Biochemist: Which surface of the target does the binder cover?

Structural biologist: The target is a bacterial acetyltransferase, and our 94-residue minibinder lays its strands and loops across a face made largely of loops, reaching the C-terminal tail. All structures and outcomes here are computed, with none measured experimentally.

Biochemist: The target sequence is: MFDRSIRYHCVKEGELVIGSHTHVGAGTHVCARQSVLIGDNVLIAEHVTIRDQDHIFGPGLVTARSGFATAPIVIGNNVWCGAKVTVTKGVSIGDNAVIGANSVVTKDIPSEVVAAGNPAAVIREITSSNP

The starting binder, our first reference, is: MKRKSREVVVNGVRYRLIAEHPEGTIGARIIIENLDAPPSDPFARAPAMLMKSKGRHLLVMMNMETGEILILEVSEEDYEELKRIMDELIEEVQ

Predicted complex (target, then binder):
């Protein structure tokens, strides 16, 4: 049963940790089949998807019977994740990173950068002046 | 929704800090309003966060419509005052 509020899945052995003073916006979906750790003072905007799993695909496999590949997600402290961002399995996002809206994060993001795009890439350091 | 606000002056500019806890969310967030900005300024009202990096104190804002990001450097004194006020406001709406 689903509604418009934030949804998260902690399957039998999964772990979801959300730190202090962290905001998670409406419509955001967090799936923690293995582990999703979100630090302190994080701003996760609306309609973000954070999933530490994906279906296993291969020759002769059918998705309904293939199971899941998982890898943990770690979002550090003081991170801003813009609206409609997707974070995929195994990603670590460093402290003080800002992820632009509509980005798809498939690789680790270093600390103290602005990153954006699909796939997300570092645009600049957070301390750089606007272009 | 729960909302609390306080006015502050930073670098001679008047701001209103607004903590809000919108329905269907976890935790509160901060909206900053620049009371001296013209209505046409895309950052006249925006979600905001404080960040400290490499000895620099930053006020980070994101345009709610476009996702455009504005980063302003503030003094250490203003950063600490903003942080104290933001923390207090967030506690008041949680």
């Amino acid at each position: 049963m689903f509604d418009r509020s934030i949804r998260y899945h902690c399957v039998k052995e999964g772990e979801l940790v959300i730190g202090s003073h962290t905001h998670v916006g409406a419509g955001t979906h967090v799936c923690a089949r293995q582990s999703v750790l979100i630090g302190d003072n994080v701003l996760i905007a609306e309609h973000v998807t954070i999933r530490d799993q994906d279906h296993i695909f291969g020759p002769g496999l059918v998705t309904a019977r293939s199971g899941f590949a998982t890898a943990p997600i770690v979002i550090g402290n003081n991170v801003w994740c813009g609206a409609k961002v997707t974070v995929t399995k195994g990603v670590s996002i460093g402290d003080n990173a800002v992820i632009g809206a509509n980005s798809v994060v498939t690789k680790d993001i270093p600390s103290e950068v602005v990153a954006a795009g699909n796939p997300a890439a570092v645009i600049r350091e957070i301390t750089s002046s606007n272009p | 929704m729960k909302r609390k606000s306080r006015e502050v002056v930073v670098n001679g500019v008047r701001y209103r800090l607004i903590a809000e806890h919108p329905e269907g969310t976890i935790g509160a967030r901060i909206i900053i309003e620049n009371l001296d900005a013209p209505p046409s300024d895309p950052f006249a009202r925006a979600p905001a966060m404080l960040m400290k990096s490499k000895g620099r104190h930053l006020l980070v804002m994101m345009n709610m419509e476009t996702g455009e990001i504005l980063i302003l450097e503030v003094s250490e004194e203003d950063y600490e005052e903003l942080k104290r006020i933001m923390d207090e406001l967030i506690e008041e709406v949680q």

Each variant mutates the reference, meaning the best binder so far. Is P47T with M64E predicted to bind better?

Structural biologist: Yes, predicted better. Strand residue Thr47 packs on target Trp80, as proline did. Loop residue Met64 had no steady contact, whereas Glu64 hydrogen-bonds to target Trp80 and the Ala83 backbone. Its carboxylate plausibly suits those donors, though neither mutation is tried alone. This becomes the reference.

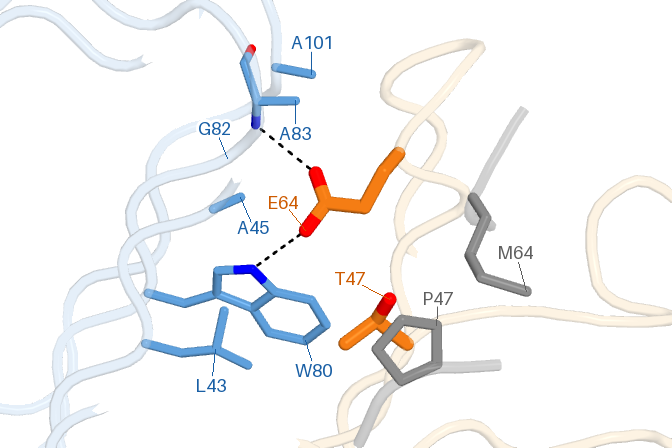
M64E and P47T near target Trp80 and Ala83, with old side chains gray, new ones orange and target residues blue. Dashes in these pictures mark polar contacts in a single prediction; the text goes by what most predictions agree on, which may be fewer bonds.

Biochemist: Would E64F with I71D disrupt binding?

Structural biologist: Yes, predicted binding falls sharply. Phe64 cannot make glutamate's hydrogen bonds and has no steady contact. Strand residue 71 trades packing on target Ile126 and a backbone hydrogen bond with Asn130 for a salt bridge to Arg124, apparently too little compensation.

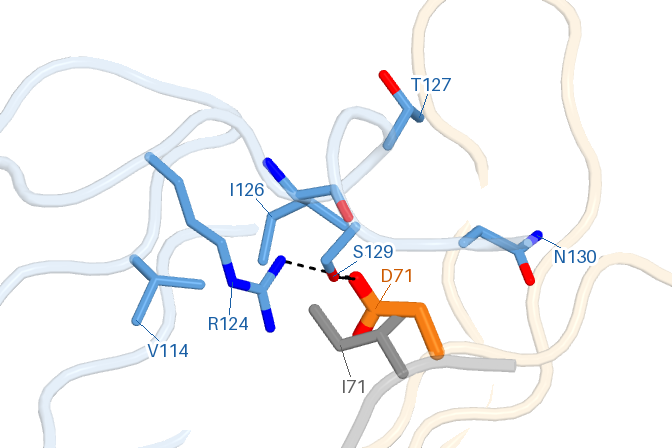
I71D near target Arg124 and Ile126.

Biochemist: Do S53N and R56H reduce the binder's hold?

Structural biologist: Yes, the modelled hold is far weaker. Asn53 loses serine's hydrogen bond to target Glu112, forming one to the Ile126 backbone instead. On the next strand, Arg56 packed on target Thr127 and hydrogen-bonded to its backbone. Histidine does neither, perhaps lacking the reach.

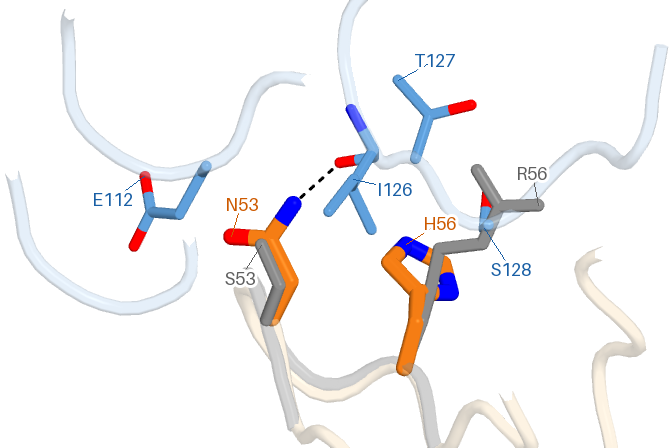
S53N and R56H near target Glu112, Ile126 and Thr127.

Biochemist: Is I26W with T47V worse than the reference?

Structural biologist: Yes, predicted far worse, with no reliable docking. Loop residue Ile26 nestled against target Ile6 and Val24, where tryptophan may be too bulky. Valine keeps Thr47's shape but removes its hydroxyl beside target Trp80.

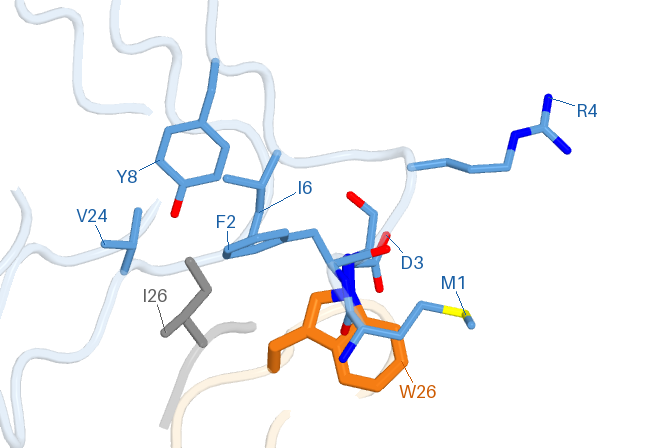
I26W near target Ile6, Tyr8 and Val24.

Biochemist: Consider I26H with M62P. Does it raise, lower or preserve binding?

Structural biologist: It greatly lowers predicted binding, and the binder shifts. His26 keeps the backbone hydrogen bonds to target His23 and Val24 but swaps Ile6 for Ile18. Pro62 retains target Trp80 and loses Gly82. A polar ring in a greasy patch or proline within a strand could be responsible.

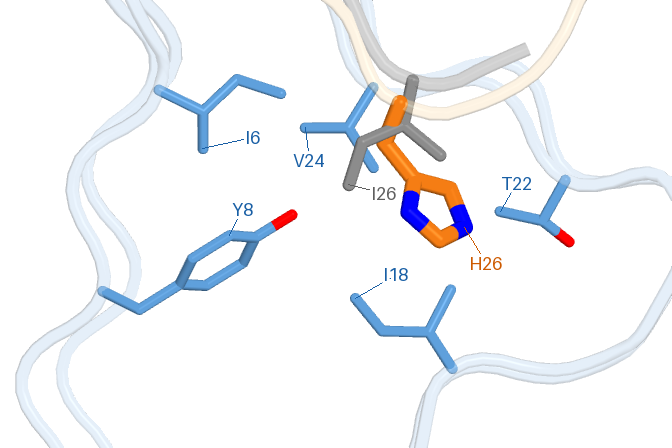
I26H near target Ile6, Ile18 and Val24.

Biochemist: Is R29K with A48S predicted to be the better binder?

Structural biologist: No, predicted worse. On their strands, Lys29 retains arginine's packing on target His23 and salt bridge to Glu46, and residue 48 still only grazes Leu43 and Trp80. Binder Met49 loses target Leu43 and binder Ala28 its hydrogen bond to His23, but the mutated residues' own contacts don't explain the drop.

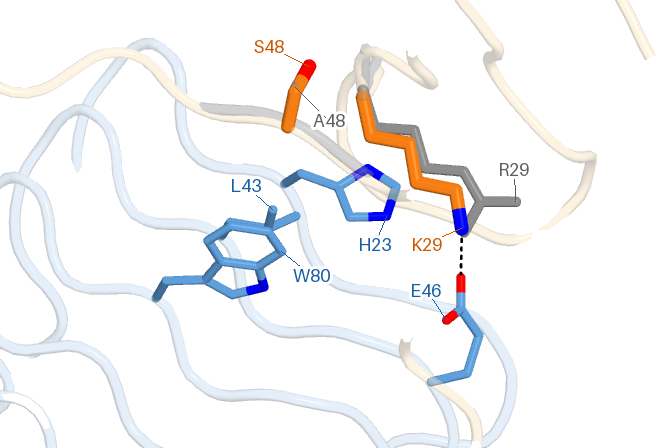
R29K and A48S near target His23, Glu46 and Trp80.

Biochemist: Would A48D with I69R disrupt binding?

Structural biologist: Yes, severely in the prediction, which finds no convincing placement. Strand residues Ala48 and Ile69 only skimmed the target, near Leu43 and Val98 respectively. Charges may be costly beside such nonpolar side chains.

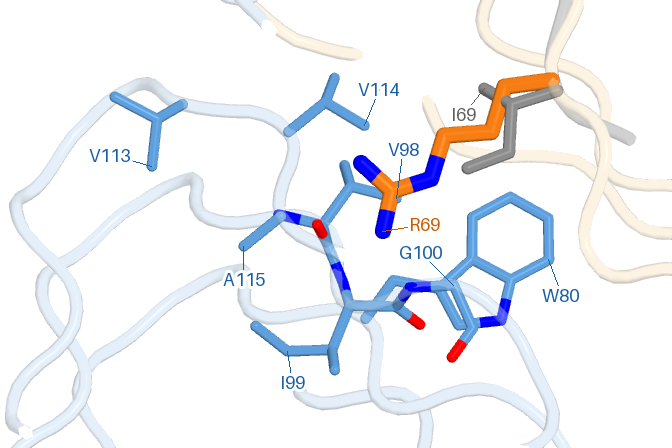
I69R overlaid on the earlier pose, near target Val98 and Val114.

Biochemist: Do T47P and M51K loosen the hold?

Structural biologist: Yes, the predicted hold is far weaker, with no settled pose. Pro47 already packed on target Trp80 in the starting binder, so suspicion leans toward Lys51. It puts a charge where a strand methionine lay against target Asn96 and Val98.

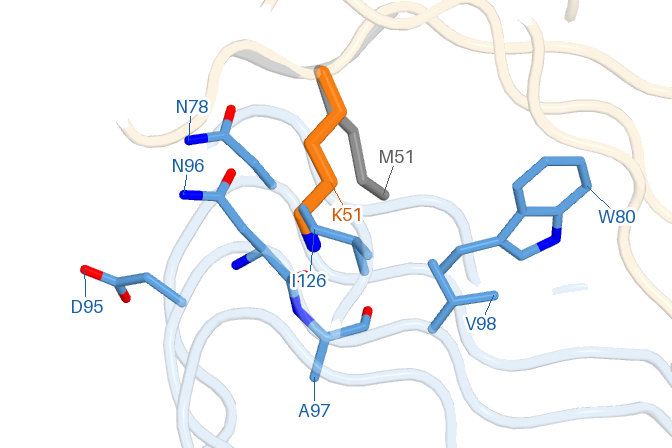
M51K overlaid on the earlier pose, near target Asn96 and Val98.

Biochemist: Is G24E with R29K worse than the reference?

Structural biologist: No, they're predicted comparable. Loop residue 24 moves its backbone hydrogen bond from target Asp3 to Ser5 and now packs on Ser5 and Ala26, while binder Arg56 loses its hydrogen bond to target Thr127. Lys29 again preserves arginine's contacts, hinting that A48S mattered in the earlier pairing. The reference stays.

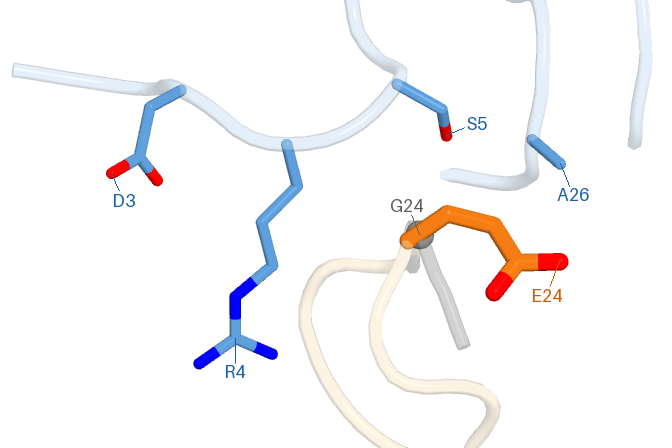
G24E near target Asp3, Ser5 and Ala26.

Biochemist: What do M51A and M62Q do to binding?

Structural biologist: They lower it steeply in the model, leaving the pose uncertain. Alanine probably cannot fill Met51's space against target Asn96 and Val98, and glutamine brings a polar amide where Met62 covered target Trp80 and Gly82. Either could account for it.

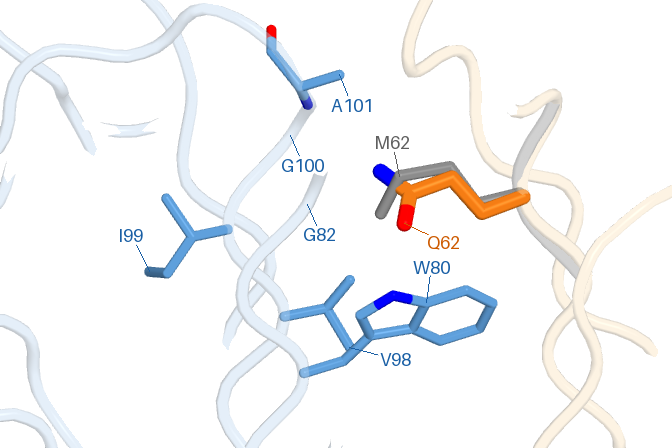
M62Q overlaid on the earlier pose, near target Trp80 and Gly82.

Biochemist: Is L58F with M61I predicted to bind better?

Structural biologist: Yes, predicted better. Leu58 packed on target Ile126, and the broader Phe58 covers Thr127 too. On the same strand, residue 61 only brushes target Trp80, before and after. Binder Ser53 and Glu64 also gain packing, on target Glu112 and Trp80 respectively. The ring is a plausible cause, though not isolated. Both mutations enter the reference.

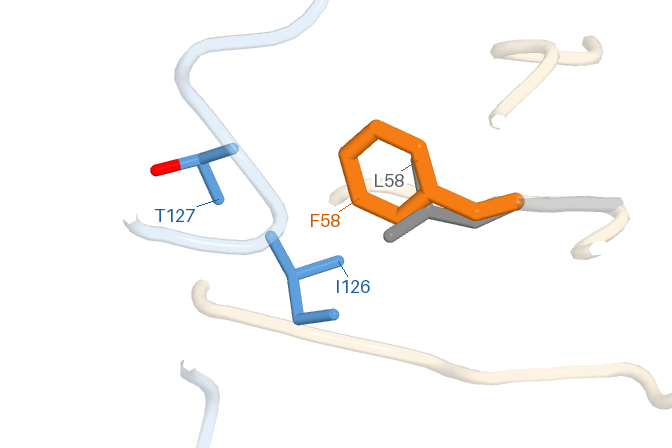
L58F near target Ile126 and Thr127.

Biochemist: Would A48E with R56F disrupt binding?

Structural biologist: Yes, predicted binding is badly disrupted, and no dependable pose emerges. Phenylalanine cannot supply Arg56's hydrogen bond to the target Thr127 backbone, and Glu48 again places an acid near target Leu43 and Trp80.

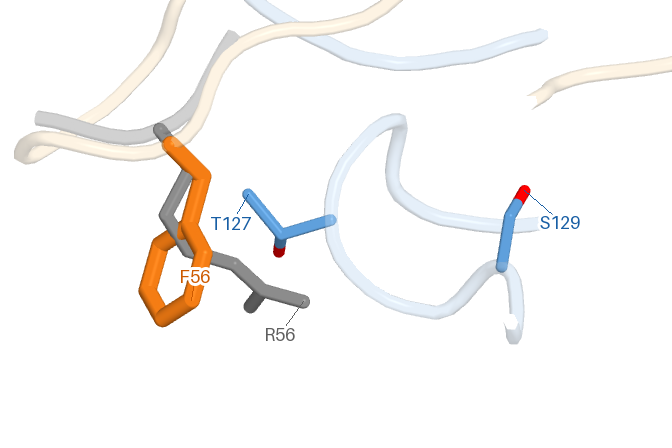
R56F overlaid on the earlier pose, near target Thr127 and Ser129.

Biochemist: Do I26T and I69T reduce the hold?

Structural biologist: Yes, the expected hold drops greatly, with no credible docking. Ile26 packed on target Ile6, Tyr8 and Val24, while Ile69 lightly touched Val98 and Val114. Smaller, more polar threonine probably suits one or both patches poorly.

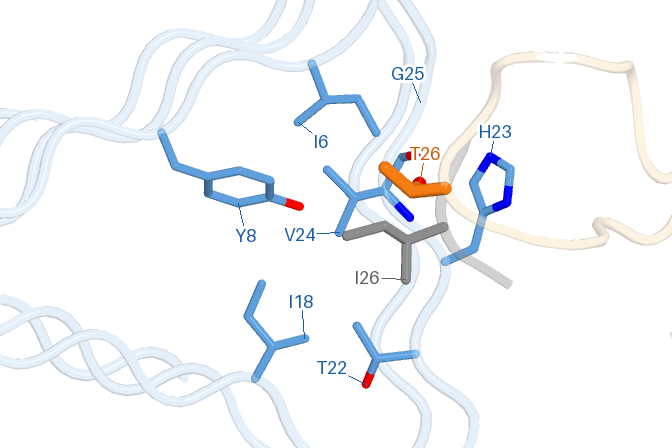
I26T overlaid on the earlier pose, near target Ile6, Tyr8 and Val24.

Biochemist: Is E23K with I26L worse than the reference?

Structural biologist: No, predicted comparable. Binder loop residue 23 has no steady contact with either charge. Leu26 loses target Ile6 and Tyr8 but keeps Val24 and the backbone hydrogen bonds, so a medium aliphatic side chain seems sufficient. The reference is unchanged.

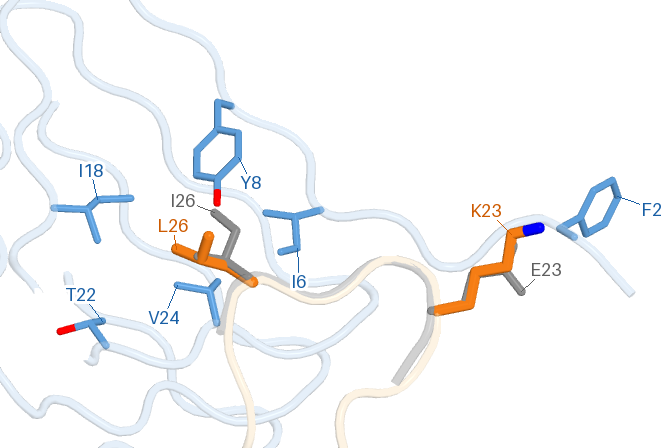
I26L and E23K, with target Ile6, Tyr8 and Val24.

Biochemist: Consider G24N with E64Y. Is binding raised, lowered or preserved?

Structural biologist: Lowered, according to the prediction. Asn24 packs on target Ser5, which glycine scarcely reached. Tyr64 rests on target Glu46, giving up the hydrogen bonds to Trp80 and Ala83. As with phenylalanine, a ring seems a poor substitute for the carboxylate.

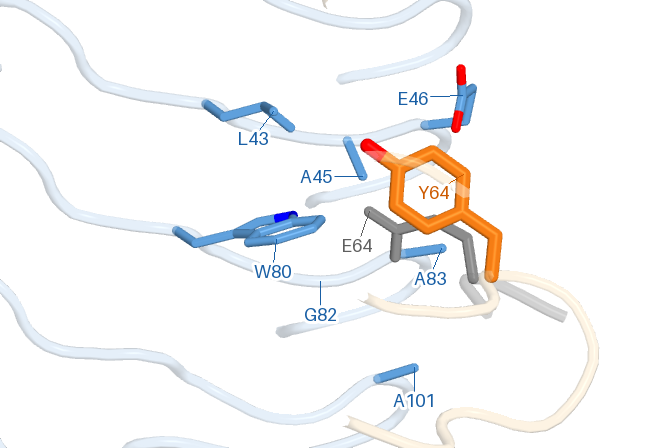
E64Y near target Glu46, Trp80 and Ala83.

Biochemist: Is P22R with K52R predicted to be the better binder?

Structural biologist: No, predicted comparable. Loop residue 22 loses a faint touch on target His23, and strand residue 52 still only skims target Asn96. Both seem peripheral, and neither mutation is kept.

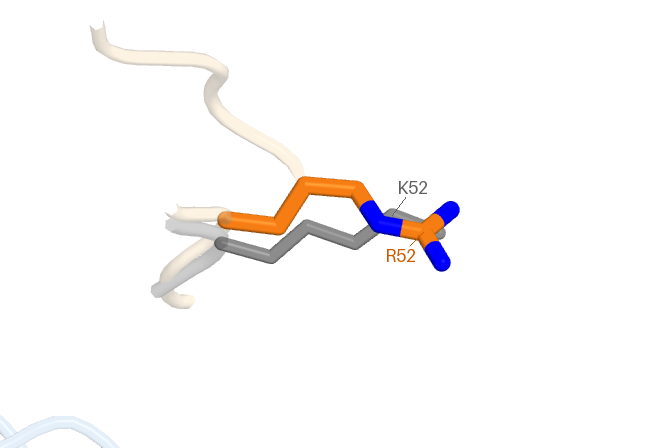
K52R, with no target residue close enough to draw.

Biochemist: Which design comes out best?

Structural biologist: The one carrying P47T, L58F, M61I and M64E. It is predicted to bind better than the start, with a confidently modelled interface.

Its sequence is: MKRKSREVVVNGVRYRLIAEHPEGTIGARIIIENLDAPPSDPFARATAMLMKSKGRHFLVIMNEETGEILILEVSEEDYEELKRIMDELIEEVQ

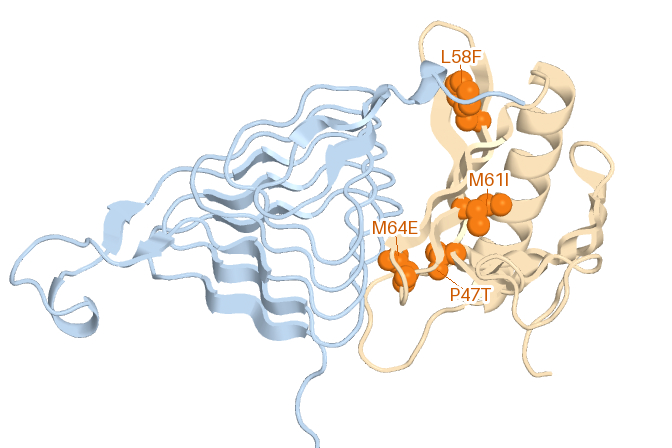
The final complex, with the target pale blue, the binder pale orange and side chains that differ from the start as orange spheres.

Biochemist: What does this target want from a binder?

Structural biologist: With mutations always paired, single-position preferences are inferences. The predictions favor covering target Trp80 with binder Thr47, Met49, Val60 and Met62, with Glu64 accepting hydrogen bonds alongside. They favor nonpolar packing from binder Met51 on target Val98, and from binder Phe58 and Ile71 on target Ile126.

Binder position 26 appears to want isoleucine or leucine, its backbone bonded to target His23 and Val24. Polar contacts complete the interface: binder Ser53 with target Glu112, binder Arg56 with target Thr127, and arginine or lysine at binder position 29 with target Glu46.

In the binder, the predictions argue against aromatics at 56 or 64, bulky or polar residues at 26, charges at 48, 51, 69 or 71, alanine at 51, and proline or glutamine at 62. Peripheral positions 22, 23 and 52 look more forgiving.